User: What is this antibody Fv aimed at, and which sequences does it start from?
Target sequence: MEVTLVEINVKPDCIDAFLRVFRENHLGAVQEPGNMRFDVLQDSKIPTRFFIYEAYADEAAVLAHKKTPHYLACVDALEALMSEPRKKTVFNGIFP
Starting design, VH and VL: VH: EVQLVESGGGLVQPGGSLRLSCAASGFDFSFSAIHWVRQAPGKGLEWVASILVRFEMTYYADSVKGRFTISADTSKNTAYLQMNSLRAEDTAVYYCARGNREDEDSPGIPYWGQGTLVTVSS VL: DIQMTQSPSSLSASVGDRVTITCRASQSDTKALAWYQQKPGKAPKLLIYSTSKLQSGVPSRFSGSRSGTDFTLTISSLQPEDFATYYCQQDSSDGFTFGEGTKVEIK

Modelled complex:
Amino acid sequence: MEVTLVEINVKPDCIDAFLRVFRENHLGAVQEPGNMRFDVLQDSKIPTRFFIYEAYADEAAVLAHKKTPHYLACVDALEALMSEPRKKTVFNGIFP
Amino acid sequence: EVQLVESGGGLVQPGGSLRLSCAASGFDFSFSAIHWVRQAPGKGLEWVASILVRFEMTYYADSVKGRFTISADTSKNTAYLQMNSLRAEDTAVYYCARGNREDEDSPGIPYWGQGTLVTVSS
Amino acid sequence: DIQMTQSPSSLSASVGDRVTITCRASQSDTKALAWYQQKPGKAPKLLIYSTSKLQSGVPSRFSGSRSGTDFTLTISSLQPEDFATYYCQQDSSDGFTFGEGTKVEIK
């Protein structure tokens, strides 16, 4: 199981736009055959700080996600919304 | 086949308004980024505005902010550029264009319309 | 505001010559660059995207490269159909910036 935790820091004026963008990505992602989790999480104390908790069955499912229209449109939109580059940490799912 | 067809150009007086249309076909319009790029006679290319259609996110060059509005109608697969308070320096051929993202890399702009001429003169 | 300094503004070359066109980004936060060819009365044609990736259908004599803030388009063996104006383009979070253009004349 391929697991990724993505930290995204959003410009203060861009929170609503970020939520619109990730609403679409989330709705698409959770319908993908290989998707096991796609949680969009907001820091309870820092409203501009988000984490995306993603899980896919295997590497092929991750590659398929990265070719979807909802993912590619999200990539188009995301750069303008971030205050700094996103940070990814990759894991193996041991006890999912 | 991807097609972009601009229309609505013409002659207009300074201070006037004009609306350009970009009719799109052959791709998923709602998940697209649509761009307007202009070229004054004998001059280079200048980006004007962009829209991420699904999200209704819009971006403008400083030279047109507050005067131009980009929009899209997904039911008609058409993007628009509403140009208000026109000036002589807005005289140009206006191209409608579309990116084609296939990965996380910056994709460039592979699809362009034929252009429509806007002339702003007294 | 990002500006692209493109050089030369024009050049003349013979069929078969190696031609080099350079764009320099004004800021060090360099992103990828695209290169376009434009013939009179026609829309621009994408040649190179993401600095060095060849667009589908573009001849392999075209290549793109980067050294620091200098980006280069190279035509390894100039052909008669390569008479055109060439533009670089950088995108940013605030939009796009095009270079001023390089007119390539065959002679």

Advisor: The target is a bacterial (4S)-4-hydroxy-5-phosphonooxypentane-2,3-dione isomerase, or perhaps one domain of it. Residues are numbered sequentially along each chain.

User: Where does the Fv sit?

Advisor: Mostly on two helical stretches of the target, R20 to E24 and P69 to L81, with K11, P85, R86 and K88 at the edges. Small and greasy residues such as V21, A73, A77 and L81 lie among charged ones: E24, D76 and E79 are acidic; R20, R86 and K88 are basic. Both the structures and the verdicts here come from calculation, not from experiment. Each design alters the current lead, and only a predicted improvement replaces it.

User: Start with VH CDR-H2. What does L52P+F55D do?

Advisor: The modelled interface deteriorates badly. In the current lead, L52 rests on the target's D76 and A77, while F55 covers V21, E24, A73 and A77. The variant settles into no reliable pose, so its new contacts can't be read. A likely reason is that D55 puts a charge where a greasy ring met small, nonpolar target residues.

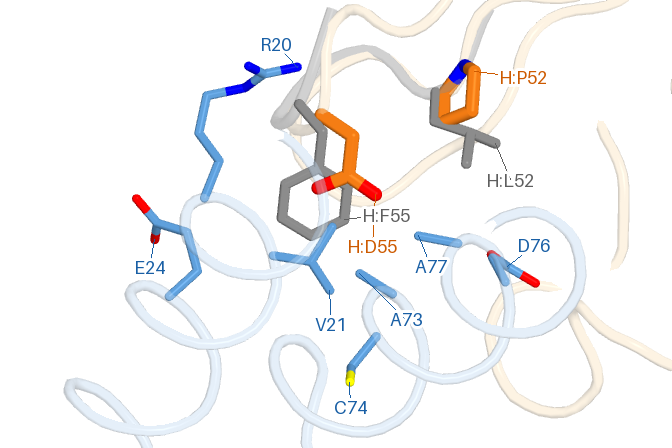
VH L52P+F55D laid onto the earlier pose, with old side chains gray, new ones orange and target residues, including V21, E24, A73 and A77, blue. Each close-up shows one of several predicted models, with close polar atoms joined by dashes; the discussion ignores those that don't recur across predictions.

User: And F31L in CDR-H1 with R101K in CDR-H3, both in VH?

Advisor: Strongly disfavored by the calculation. F31 had lain against the target's P69, H70 and A73; R101 touched L72, V75 and D76 and formed a salt bridge with D76. Again no dependable pose emerges. Leucine lacks the aromatic ring and lysine is a slimmer cation than arginine, but the pair can't show which loss matters more.

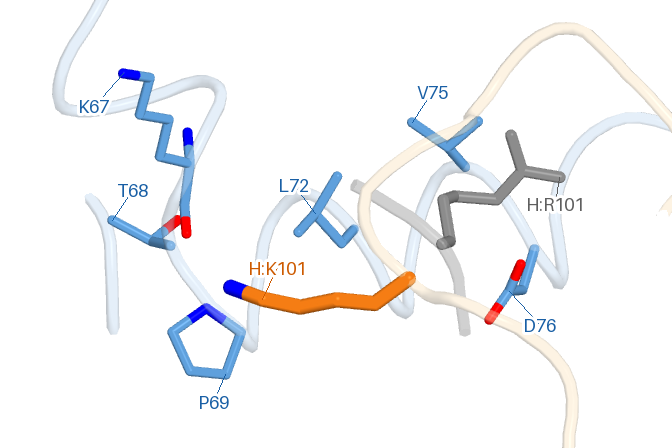
VH R101K laid onto the earlier pose, near the target's L72, V75 and D76.

User: What about A33G in CDR-H1 plus E102S in CDR-H3 of VH?

Advisor: This design comes out behind in the prediction. A33 only grazed the target's D76, as G33 still does; E102 brushed L72, whereas S102 brushes E79 and R86. The bigger change is a shifted pose: R101 leaves L72 and V75, and E104 loses its hydrogen bond to Y71. N100 gains contact with L72 and D76, which apparently doesn't compensate.

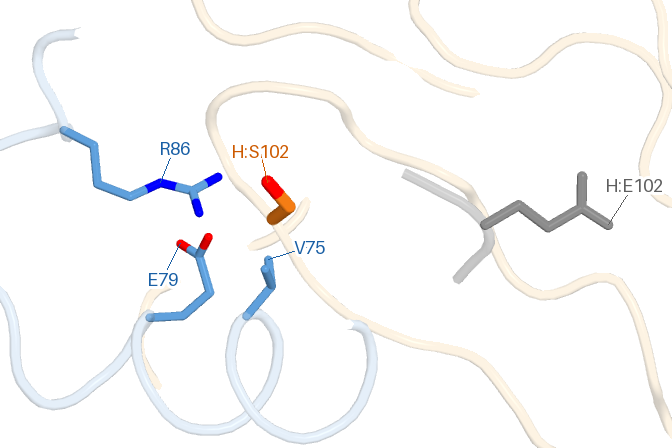
VH E102S near the target's V75, E79 and R86, with the old binder laid onto the new pose.

User: Now VH L52V in CDR-H2 with E104D in CDR-H3?

Advisor: Computed binding goes down. V52 still touches the target's D76 and A77. E104, however, had bonded to Y71 and formed salt bridges with R86 and K88, and D104 holds no steady contact here. Losing those charge pairs probably hurts, despite new contacts from A33, F55 and M57.

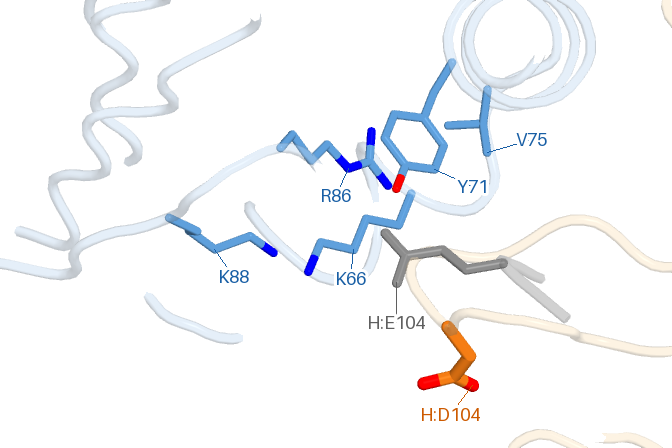
VH E104D near the target's Y71, R86 and K88.

User: Does a bigger ring help? Say VH F55W in CDR-H2, with VL S93N in CDR-L3.

Advisor: It is predicted to be strongly deleterious. W55 keeps all of F55's target contacts and adds R20, while N93 merely grazes K11, E79 and A80, where S93 had rested on A80. Elsewhere, R101 loses its packing against V75 and D76, and M57 leaves L81. The larger ring may cost more around it than it gains, though N93 could share the blame.

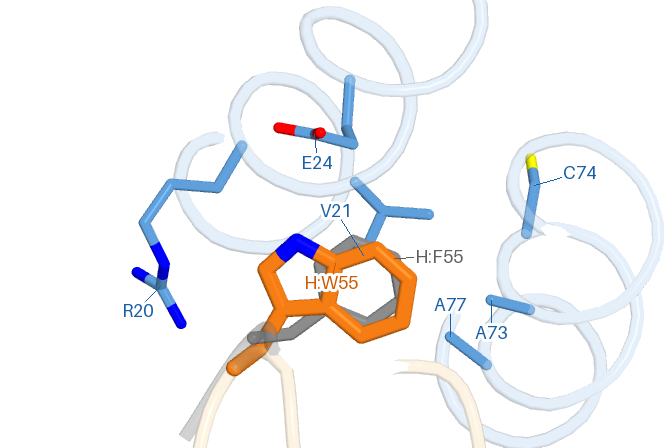
VH F55W near the target's R20, V21, E24, A73 and A77.

User: How about VH M57F in CDR-H2 and E104P in CDR-H3?

Advisor: The calculation puts it far behind the current lead. M57 had touched the target's A77 and L81; F57 keeps A77 but trades L81 for A17 and V21. P104 reaches L72 and V75, yet gives up Y71, R86 and K88. Proline has no charge to offer those two basic residues, a plausible reason for the drop, but M57F isn't tested alone.

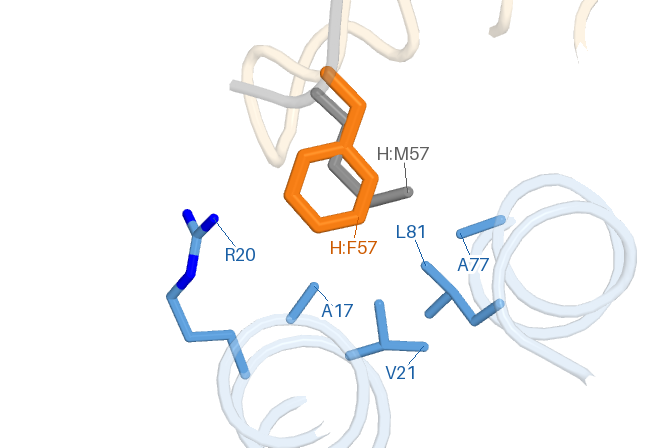
VH M57F near the target's A17, V21, A77 and L81.

User: Try VH F31Y in CDR-H1 with E104D in CDR-H3.

Advisor: The modelled interface improves, so Y31 and D104 enter the current lead. Y31 keeps F31's contacts with the target's P69, H70 and A73. D104 preserves the hydrogen bond to Y71 and the salt bridges with R86 and K88, unlike in the earlier pairing with L52V. With contacts so alike, they don't explain the gain or show which mutation brings it.

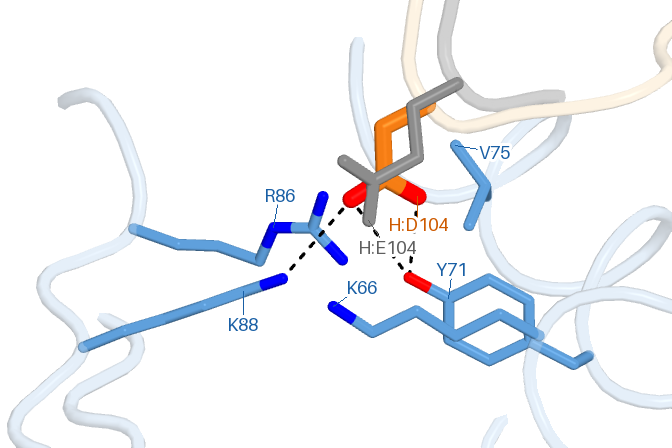
VH E104D near the target's Y71, R86 and K88.

User: Next, VH Y59V in CDR-H2 and R101L in CDR-H3?

Advisor: Predicted to be deleterious, by a wide margin. Y59 had leaned on the target's A80, and R101 had paired with D76 while touching L72 and V75. The variant has no trustworthy pose. Leucine can still offer bulk but no positive charge for D76, probably part of the problem; the share due to Y59V is unknown.

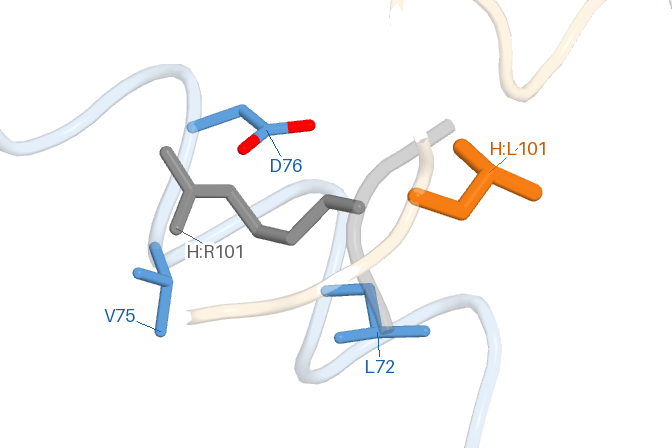
VH R101L near the target's L72, V75 and D76.

User: What if the charge stays: VH R101K with E102D, both in CDR-H3?

Advisor: Computed binding still goes down sharply. K101 keeps only a backbone hydrogen bond to the target's D76, losing the side-chain salt bridge and the contacts with L72 and V75. D102 grazes V75, where E102 had grazed K67 and L72. Positive charge alone seems insufficient at 101, although E102D may contribute.

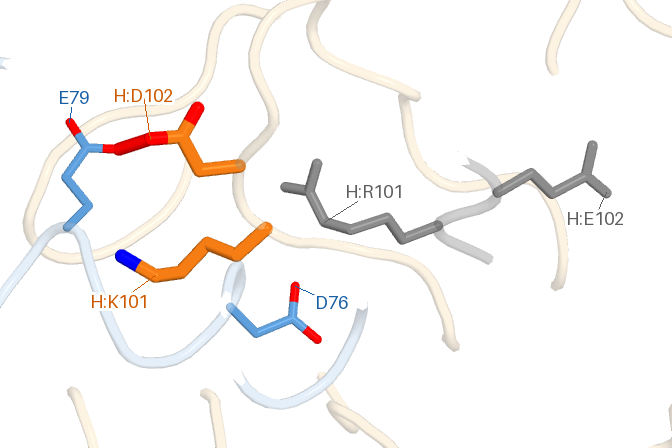
VH R101K+E102D near the target's D76 and E79, with the old binder laid onto the new pose.

User: And R54K+F55E in VH CDR-H2?

Advisor: The prediction ranks this design far lower. R54 had formed a salt bridge with the target's E24. F55 had covered V21, E24, A73 and A77, with its backbone bonded to R20. No pose can be relied on for the variant. E55 places a negative charge near acidic E24, which probably counts against it; R54K can't be judged separately.

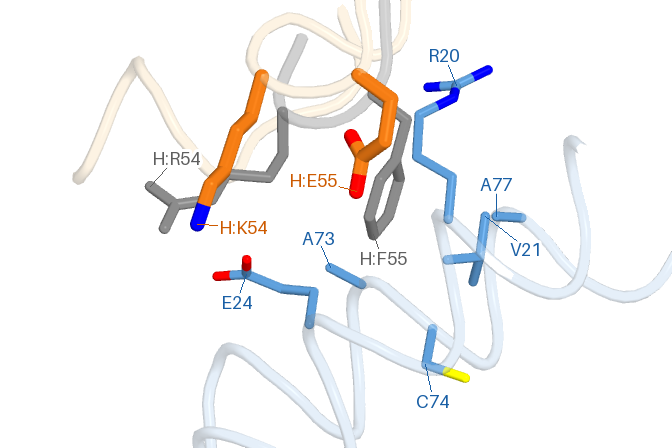
VH R54K+F55E laid onto the earlier pose, near the target's R20, V21, E24, A73 and A77.

User: Something gentler: VH L52V in CDR-H2 with VL T30V in CDR-L1?

Advisor: Gentle on paper, but heavily disfavored by the calculation. V52 touches the target's D76 and A77 just as L52 did, and VL residue 30 has no steady target contact before or after. S93 even gains contact with A80. The listed contacts don't explain the size of this drop.

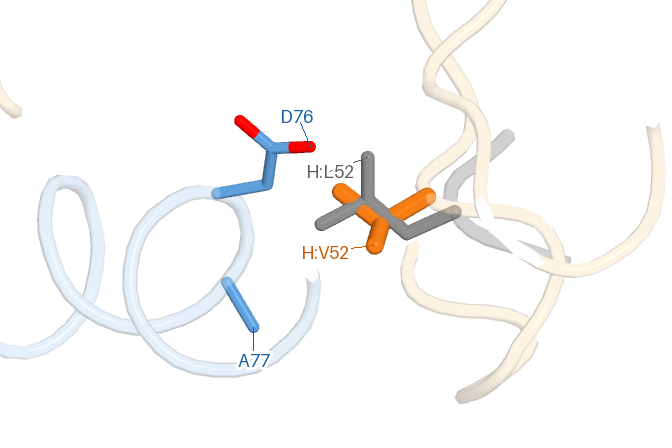
VH L52V near the target's D76 and A77.

User: What does VH F55K in CDR-H2 with R101E in CDR-H3 do?

Advisor: The modelled interface worsens greatly. F55's broad greasy contact and R101's salt bridge with the target's D76 are both put at risk, and the variant finds no stable pose. E101 would set negative against negative at D76, a likely source of repulsion, while K55 swaps a ring for a charged chain.

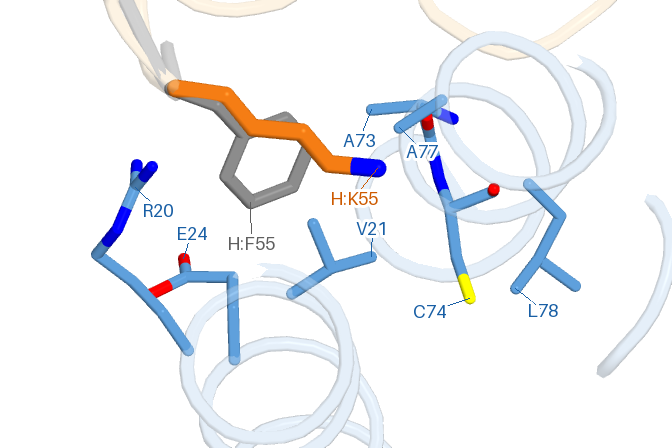
VH F55K laid onto the earlier pose, near the target's V21, E24, A73 and A77.

User: Over to VL CDR-L3: S93F+D94L?

Advisor: This one comes out ahead in the prediction, and F93 and L94 join the current lead. S93 had only grazed the target's K11, E79 and A80, and D94 had no steady contact. Now F93 lies against D76 and its backbone bonds to E79, L94 covers A80, and S92 hydrogen-bonds to E79. K31 loses its salt bridge with E79. The added nonpolar surface probably outweighs that loss, but the two mutations aren't separated.

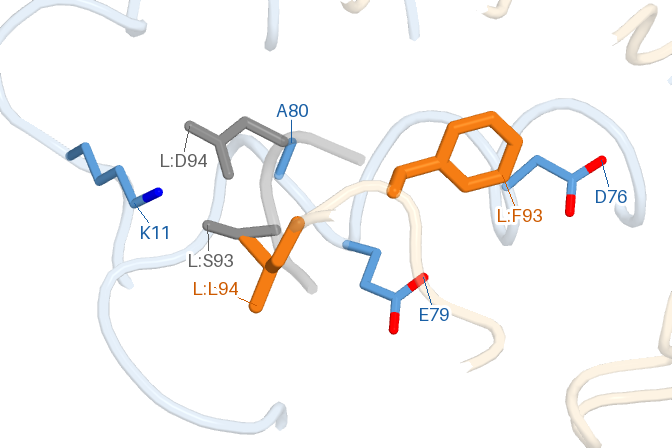
VL S93F+D94L near the target's D76, E79 and A80, with the old binder laid onto the new pose.

User: Then would larger rings do more? VH L52F in CDR-H2 with VL F93W in CDR-L3.

Advisor: No: the pair is predicted to be severely deleterious. F52 keeps L52's contacts with the target's D76 and A77. W93 moves to E79, A80 and P85, giving up D76 and the backbone bond to E79. S92 loses its bond to E79 and L94 leaves A80, though K31 regains its salt bridge. Tryptophan's extra bulk may disturb this loop, but L52F is a possible culprit too.

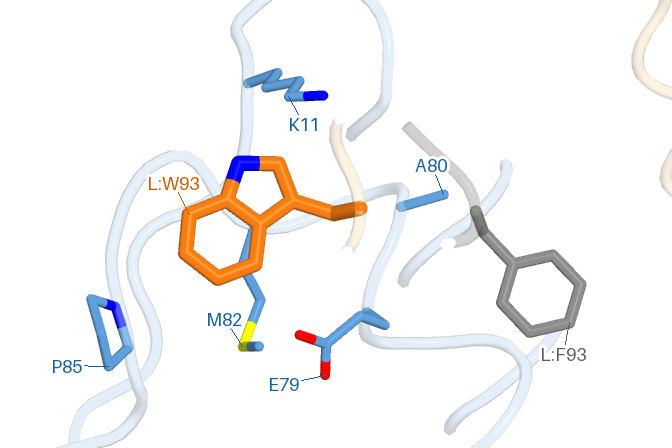
VL F93W near the target's E79, A80 and P85, with the old binder laid onto the new pose.

User: How does VH D104I in CDR-H3 with VL F93T in CDR-L3 fare?

Advisor: Very poorly in the calculation, with no reliable pose. D104 had served the target's Y71, R86 and K88, and F93 had touched D76 and bonded to E79 through its backbone. Isoleucine can't pair with two basic residues, which probably matters; threonine is also much smaller than phenylalanine.

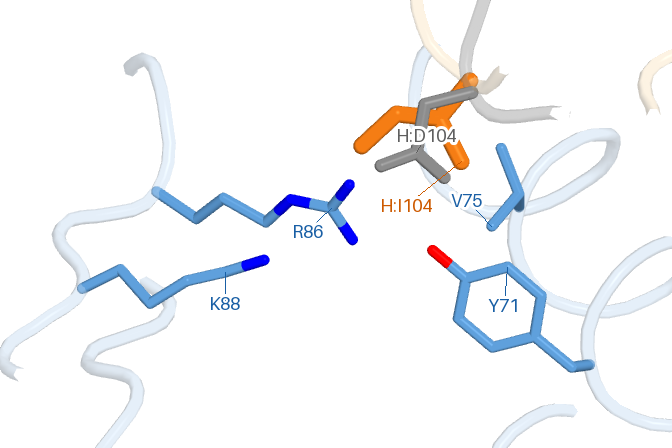
VH D104I near the target's Y71, R86 and K88.

User: And VH F55R in CDR-H2 with D103T in CDR-H3?

Advisor: Computed binding falls steeply. F55 had covered the target's V21, E24, A73 and A77, while D103 merely grazed L72. The variant yields no clear pose. Arginine could in principle attract E24, but it is a poor replacement for a greasy ring beside V21, A73 and A77, which may be why it fails in the model.

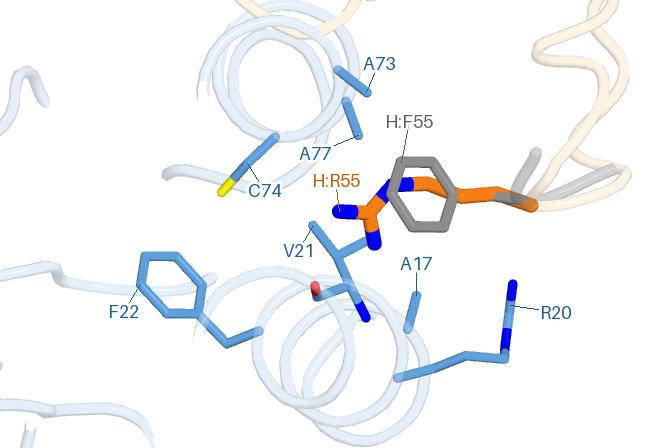
VH F55R laid onto the earlier pose, near the target's V21, A73 and A77.

User: What about VH Y31F in CDR-H1 with R101K in CDR-H3?

Advisor: The current lead stays well ahead in the prediction. F31 touches the target's P69, H70 and A73, one more residue than Y31 did. K101 still reaches L72, V75 and D76 but no longer forms the salt bridge with D76. D104 also loses its salt bridges with R86 and K88, and L94 leaves A80. The lost charge pairs are the likeliest reason.

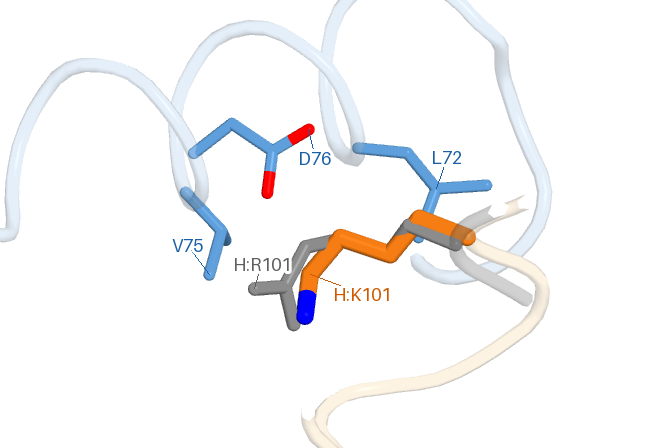
VH R101K near the target's L72, V75 and D76.

User: Last, VL D91P+F93H in CDR-L3?

Advisor: Disfavored by the calculation, though not as drastically. D91 had only grazed the target's E79, and P91 has no steady contact. H93 touches E79 and A80 but drops D76 and the backbone bond to E79, and S92 loses its bond to E79 as well. Histidine is smaller and more polar than phenylalanine, which may suit this spot less.

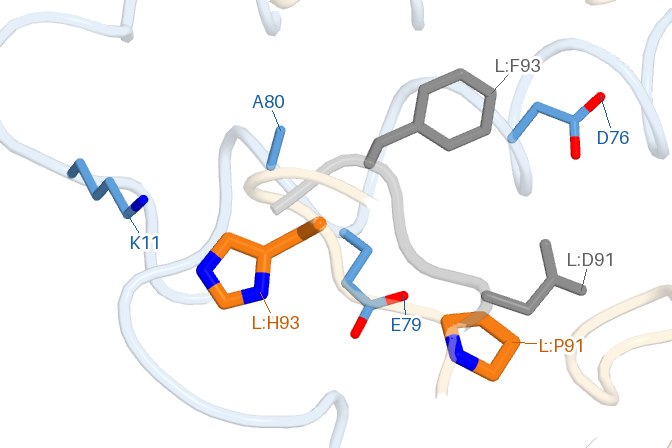
VL D91P+F93H near the target's D76, E79 and A80.

User: So which design finishes as the best?

Advisor: The one carrying VH F31Y+E104D and VL S93F+D94L, predicted to be far better than the start.
Final design, VH and VL: VH: EVQLVESGGGLVQPGGSLRLSCAASGFDFSYSAIHWVRQAPGKGLEWVASILVRFEMTYYADSVKGRFTISADTSKNTAYLQMNSLRAEDTAVYYCARGNREDDDSPGIPYWGQGTLVTVSS VL: DIQMTQSPSSLSASVGDRVTITCRASQSDTKALAWYQQKPGKAPKLLIYSTSKLQSGVPSRFSGSRSGTDFTLTISSLQPEDFATYYCQQDSFLGFTFGEGTKVEIK

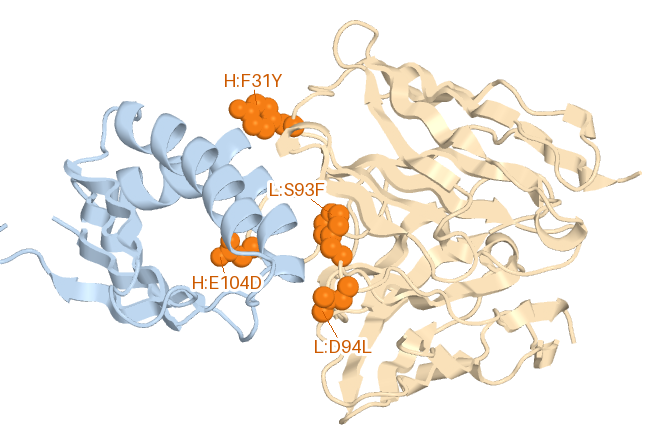
The whole final complex, target pale blue and binder pale orange, with side chains that differ from the start as orange spheres.

User: What does this target want from a binder?

Advisor: The predictions favor a greasy center framed by matched charges. At VH 55, keep phenylalanine against the target's V21, A73 and A77: designs with D, E, K, R or W there all fall far behind, though always alongside a second mutation. At VH 101, keep arginine for D76, L72 and V75; every design with K, L or E does much worse, again never alone.

VH 104 needs an acid facing R86 and K88. Aspartate works beside Y31 but not beside V52, while the designs with proline or isoleucine fare badly. VH 31 suits an aromatic residue near P69 and A73, and leucine at VH 52 is the safest choice, since designs with P, V or F all lose ground. R54 pairs with E24, but its own worth remains untested.

In VL, F93 and L94 together add nonpolar contact near D76 and A80; W, T or H at 93 appears only in designs that do worse. Avoid charge in the greasy center, and don't assume that a bigger ring or a retained contact means stronger predicted binding.